The starting design is a 121-residue nanobody set against the guanine nucleotide exchange factor MSS4 from winged insects. All structures and binding effects here are computed estimates that await experimental testing.

Target: MTENTEQAEVARFLDTEVSEVGKNKHGVKCQRCPSVILNDGVGTLKEISFKLPNMKKKGDTEGDTEEISHFWMVPDMFQFENVGFSNTVGNVKFLVCADCEVGPIGWHDLDTKLSYVALNRVIYSE

Starting nanobody: EVQLVESGGGLVQPGGSLTLSCAASGFTFSLYNMAWYRQAPGKKRELVAGITSGGSTTYADSVKGRFTISRDNAKNSVYLQMNSLRAEDTAVYYCAAWIPSRYSGFLKKYWGQGTLVTVSS

Modelled complex:
Amino acid sequence: MTENTEQAEVARFLDTEVSEVGKNKHGVKCQRCPSVILNDGVGTLKEISFKLPNMKKKGDTEGDTEEISHFWMVPDMFQFENVGFSNTVGNVKFLVCADCEVGPIGWHDLDTKLSYVALNRVIYSE
Amino acid sequence: EVQLVESGGGLVQPGGSLTLSCAASGFTFSLYNMAWYRQAPGKKRELVAGITSGGSTTYADSVKGRFTISRDNAKNSVYLQMNSLRAEDTAVYYCAAWIPSRYSGFLKKYWGQGTLVTVSS
């Protein structure tokens, strides 16, 4: 794989999934079930680093994290179509699918009240 | 068991007013956030108004200044006062609540069954 191949994939994602004003062009959906997390135009693309615990799979060890740098930011919890919030961990809550509870798919900052959905932990509607 | 029952929908002329009610049961109403959403034919469901347990409110831009959300914790009810109604307000309106899941304890959104509002001449 070359740097040009990776840049082409990033450019395709930005062109396909991000509007000119930085919003999700398409609905954001759960990877595991039919649940819709965000309707189109609700989230704003943000670059912010966060160590998000790995999504639970059979055999995963507790405590493993992934550093993620790109999220859909959602400023008002009422804008989520379907999302669940974990118990508080430090100064955040983790986001899960409200229907099947798979997650974490993102995090919620208790100081700012902003929520962040990880781009790579969801799928997109057509 | 959580129940949210909407009422007050109906047919109304443009410029008219209507009050929607949502009676809640099966949880401690005063502790949790409530909202109204709507879904017009052929469209995705959208937020109309939300109200926190502490009484703070938020509104969709399309309804700001025309609609008012309120709650009455003594009656376990949330209301939506809709004034200056327009044809584009025609939709099924849904009450929603964010409540801990009995199974997992995660805070989840629960939906009512909806009430139809038709704004027509």

Numbering runs sequentially along each chain and follows no antibody scheme. Nanobody residues Asn33, Ala35, Leu47, Thr58 and Trp98 gather around target Phe78, which lies on a short helix. The third binding loop, CDR3, runs beside a target strand, where nanobody Leu107 and target Phe85 share a backbone hydrogen bond. Framework residues Lys44 and Arg45 add salt bridges to target Asp40 and Glu81. Each trial mutates the parent, meaning the best nanobody so far.

Trial 1, Met34Leu + Ser104Glu, gives weaker predicted binding than the parent. Met34 in CDR1 only grazes target Phe78, while Ser104 in CDR3 hydrogen-bonds to target Glu101. The variant cannot be placed reliably. Repulsion between the glutamates is plausible, but neither mutation is tested alone.

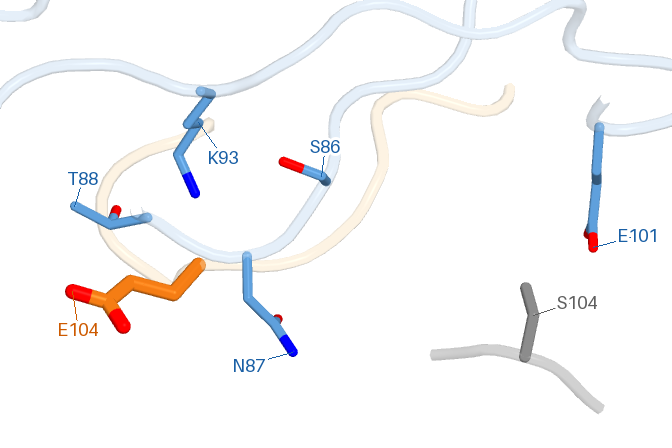
Ser104Glu laid onto the parent's pose, with the old side chain gray, the new one orange, and target residues including Ser86 and Glu101 blue. Here and below, any dashes link polar atoms that lie close in one sampled model; the description keeps to bonds found in a majority of the models.

In trial 2, Ser101Asp is predicted to bind better than the parent and is carried forward. The CDR3 serine makes only marginal contact with target Glu101, and aspartate puts a negative charge near that same carboxylate. Like charges normally repel, so the contacts do not explain the gain.

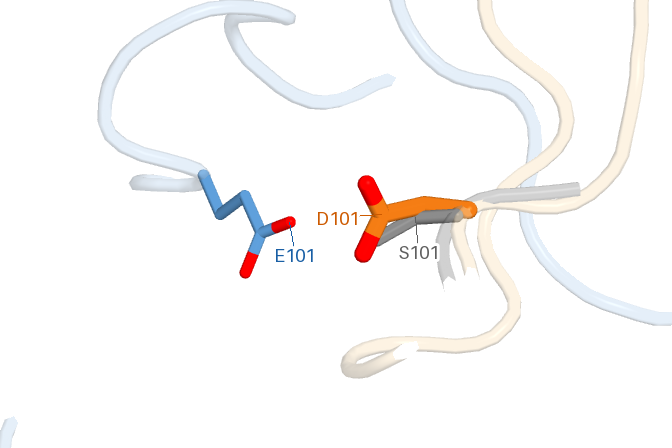
Ser101Asp beside target Glu101.

Trial 3 tries Asp101His + Ser104Glu, and modelled binding drops sharply. The pair removes both the aspartate just acquired and the serine hydroxyl that bonds to target Glu101, and no dependable pose emerges. Glutamate at 104 again accompanies a loss, though the histidine may share the blame.

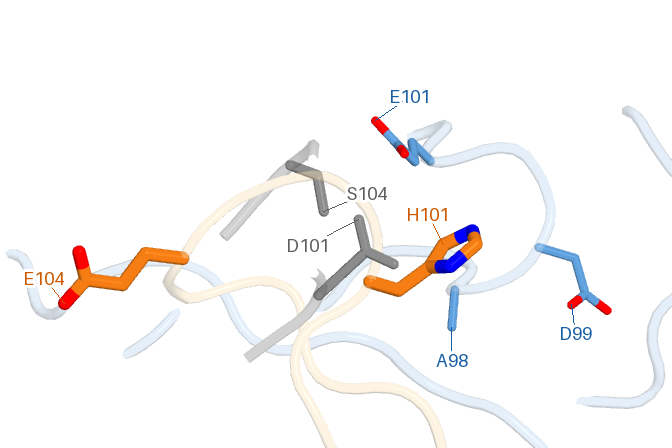
Asp101His + Ser104Glu with target Ala98, Asp99 and Glu101.

Judged against the parent, Lys109Arg in trial 4 improves predicted binding and is kept. The CDR3 lysine hydrogen-bonds to the backbone of target Phe80, whereas arginine reaches the backbones of both Phe80 and Glu81. Its branched guanidinium group offers several donors, which probably outweighs a lost contact between nanobody Trp98 and target Val83.

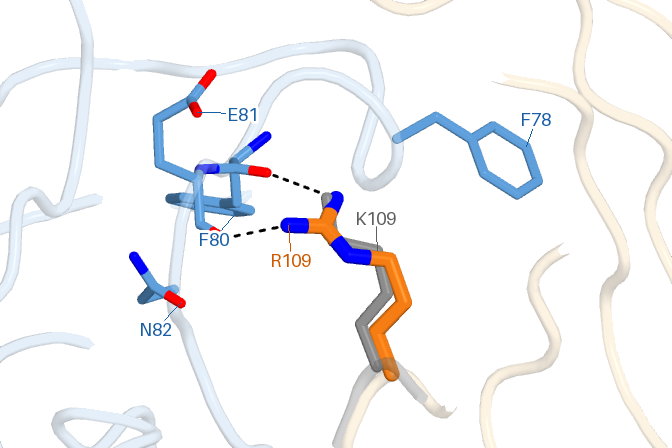
Lys109Arg with target Phe78, Phe80, Glu81 and Asn82.

If the parent acquires Trp98Leu, as in trial 5, the complex is expected to be far less stable. Trp98 in CDR3 rests against target Met77 and Phe78, and with leucine the nanobody finds no well-defined placement. The smaller side chain probably cannot cover the hydrophobic surface that the broad indole ring spans.

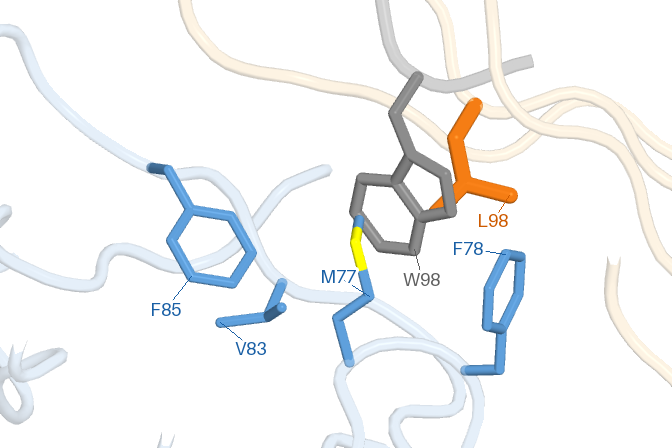
Trp98Leu with target Met77, Phe78, Val83 and Phe85.

For predicted binding, Phe106Arg + Leu107Tyr in trial 6 is very harmful. In the parent's CDR3, Phe106 contacts target Phe85, Ser86, Val96 and Glu101, while Leu107 lies against target Phe85. The variant's pose is uncertain. A charge in a partly hydrophobic site, a bulkier neighbour, or both could disturb this stretch of the loop.

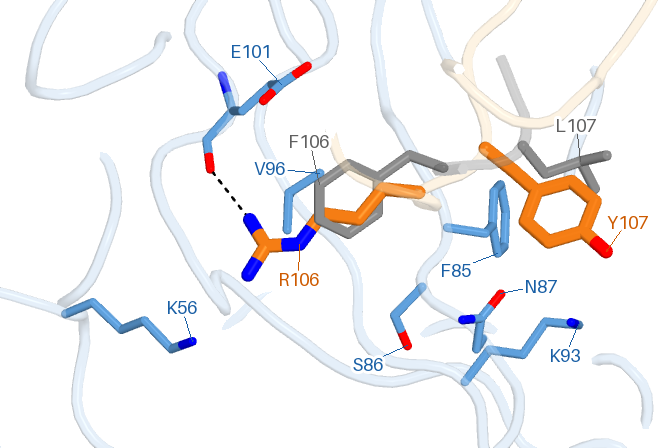
Phe106Arg + Leu107Tyr among target residues including Phe85, Ser86, Val96 and Glu101.

Trial 7 sets Leu107Trp against the parent, and computed binding is much weaker. Tryptophan retains both the backbone hydrogen bond and the side-chain contact with target Phe85, so no missing interaction accounts for the loss. The larger ring may simply fit poorly beside the strand.

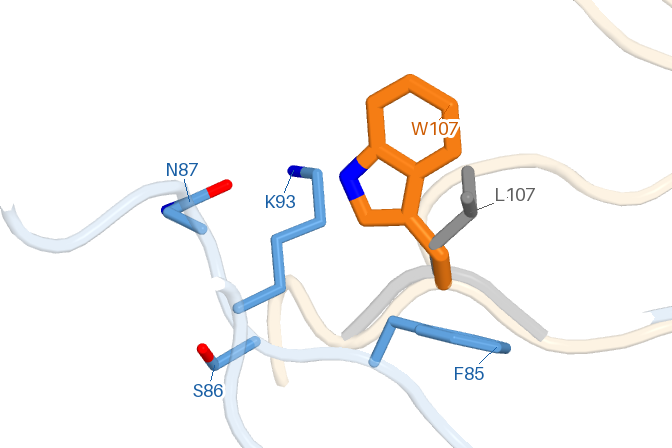
Leu107Trp with target Phe85, Ser86, Asn87 and Lys93.

Versus the parent, Asn33Ala + Ile51Leu in trial 8 is predicted to bind better, and both mutations are retained. In CDR1, Asn33 contacts target Phe78, while alanine also meets target Met77. Position 51 in CDR2 only brushes target Phe78 before and after, and nanobody Thr58 loses its contact with that ring. A small nonpolar group at 33 plausibly suits this patch better than an amide, but the gain belongs to the pair.

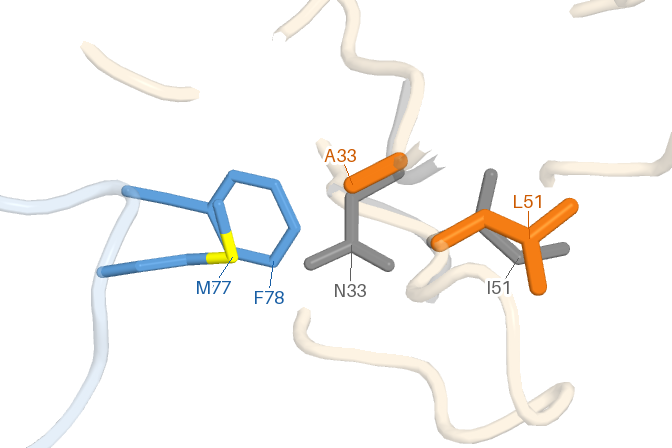
Asn33Ala + Ile51Leu with target Met77 and Phe78.

Trial 9 tries Leu107Ala, and modelled binding falls. The backbone hydrogen bond to target Phe85 survives, but the side chain no longer reaches that residue. Renewed contact between nanobody Thr58 and target Phe78 does not make up the difference. Together with trial 7, this suggests that position 107 needs an intermediate size.

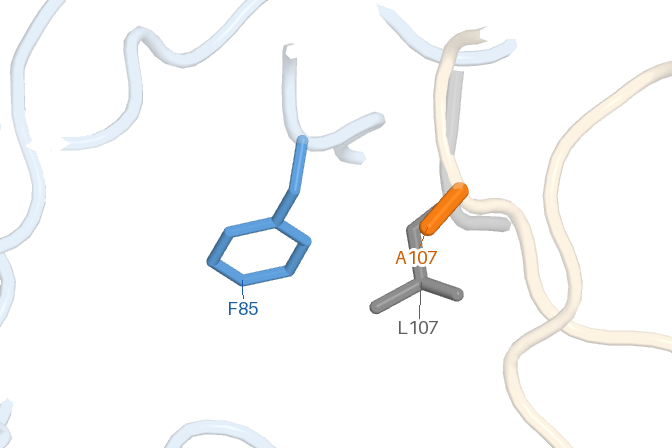
Leu107Ala beside target Phe85.

Judged against the parent, Arg102Ser in trial 10 leaves predicted binding about the same and is not adopted. Neither side chain keeps a consistent contact with the target. Although it belongs to CDR3, this position can apparently give up both length and charge at little cost.

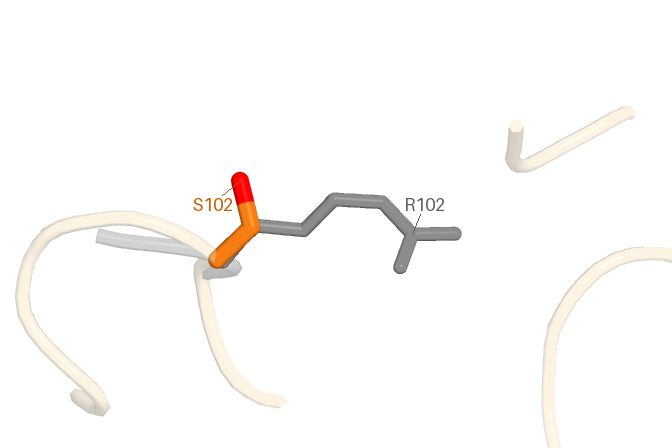
Arg102Ser, with no target residue near enough to be drawn.

If the parent acquires Ala33Leu, as in trial 11, the modelled complex becomes much less stable. Leucine touches target Met77 and Phe78 just as alanine does, and nanobody Thr58 regains contact with the latter. The contacts alone do not explain the loss, but crowding against the helix is a reasonable inference.

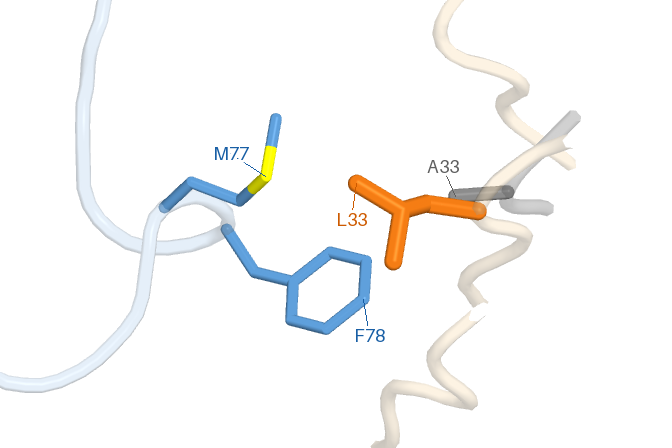
Ala33Leu with target Met77 and Phe78.

For computed binding, Arg109Tyr in trial 12 is strongly detrimental. The hydrogen bonds to the backbones of target Phe80 and Glu81 disappear, and tyrosine merely skims the surface. Elsewhere, nanobody Trp98 gains contact with target Val83, while nanobody Lys108 stops packing against target Glu101. A rigid ring with one hydroxyl seems a poor substitute for flexible donors.

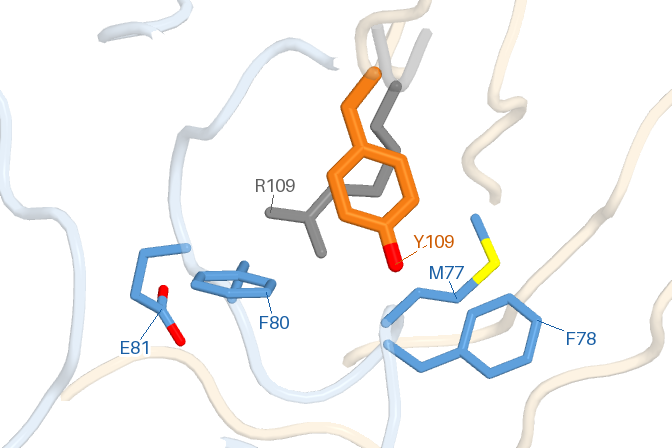
Arg109Tyr with target Met77, Phe78, Phe80 and Glu81.

Trial 13 sets Trp98Leu against a parent that now carries Ala33 and Leu51, and predicted binding is far weaker. Here tryptophan spans target Met77, Phe78 and Phe85, linking helix to strand. Leucine again yields no reliable pose, suggesting that the need for a large side chain persists in this background.

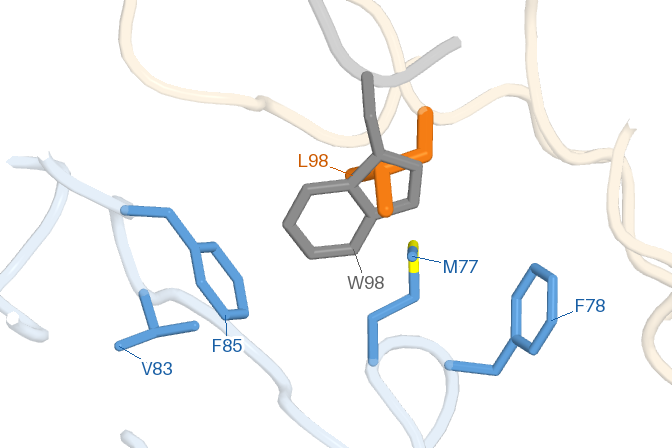
Trp98Leu shown with target Met77, Phe78, Val83 and Phe85.

Versus the parent, Lys108Leu in trial 14 is expected to bind worse. This CDR3 lysine lies along target Ala98 and Glu101, hydrogen-bonding to the backbone of the first and forming a salt bridge with the second. Leucine preserves only the packing against Ala98, which points to the charged amino group as the useful feature.

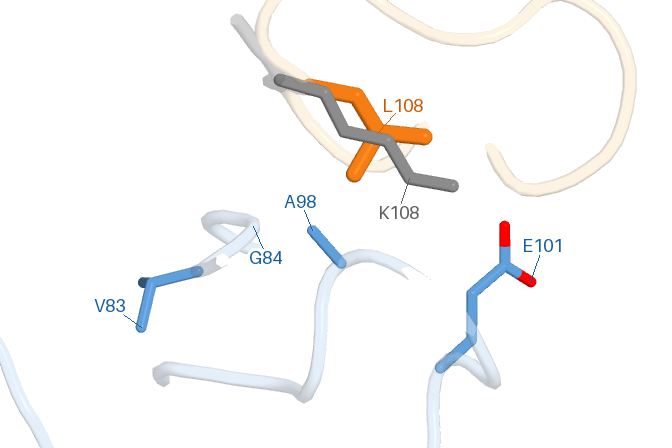
Lys108Leu with target Val83, Gly84, Ala98 and Glu101.

Trial 15 tries Thr52Ser, and modelled binding holds roughly steady, so the parent stays. Removing a methyl group from this CDR2 residue reduces its contact with target Phe78 to a glancing one. That contact appears to contribute little.

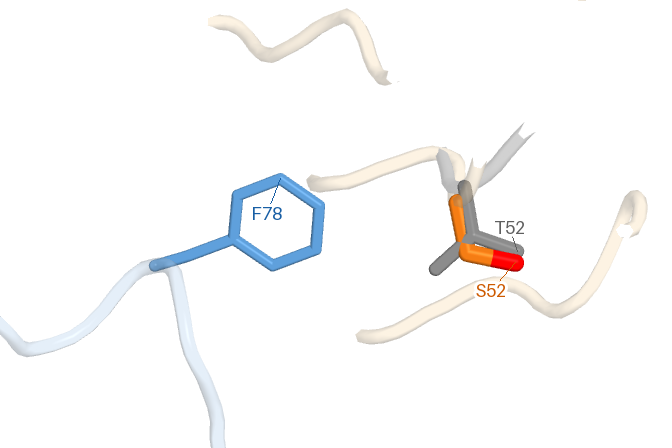
Thr52Ser beside target Phe78.

Judged against the parent, Ser104Arg + Phe106Thr in trial 16 greatly diminishes predicted binding. Arginine replaces the serine's hydrogen bond to target Glu101 with a salt bridge. Threonine keeps contact with target Phe85 and adds Gly84, but gives up Ser86, Val96 and Glu101. Lost aromatic packing may outweigh the new charge pair, although the two effects are not separated.

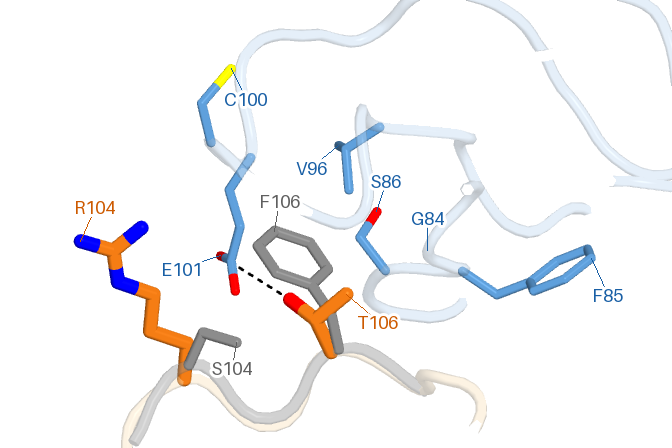
Ser104Arg + Phe106Thr among target residues including Gly84, Phe85, Val96 and Glu101.

The best design in the series carries Asn33Ala + Ile51Leu + Ser101Asp + Lys109Arg. Its interface is confidently modelled, and it is predicted to bind far better than the starting design.

Final nanobody: EVQLVESGGGLVQPGGSLTLSCAASGFTFSLYAMAWYRQAPGKKRELVAGLTSGGSTTYADSVKGRFTISRDNAKNSVYLQMNSLRAEDTAVYYCAAWIPDRYSGFLKRYWGQGTLVTVSS

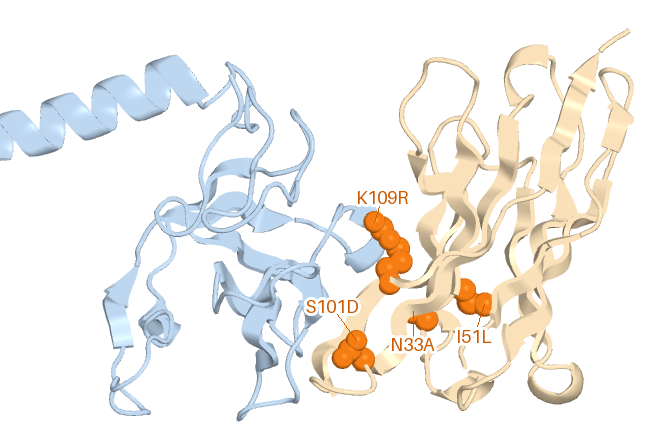
The whole final complex, with the target pale blue, the nanobody pale orange, and side chains that differ from the start as orange spheres.

The predictions favor a binder that fits closely around target Met77 and Phe78 and extends along the strand at Phe85. On the nanobody, this calls for a broad tryptophan at 98, a small alanine at 33 and a medium-sized leucine at 107. Phenylalanine at 106 and serine at 104 also appear worth keeping, though that evidence comes only from paired mutations.

Around this core, the favored polar groups are arginine at 109, donating hydrogen bonds to the target backbone, and lysine at 108, pairing with target Glu101. Aspartate is preferred to serine at nanobody position 101 for no evident structural reason, while positions 52 and 102 tolerate serine. The predictions argue against adding bulk at 33 or 107, shrinking 98 or 107, removing the charged donors at 108 or 109 and, less certainly, placing glutamate at 104.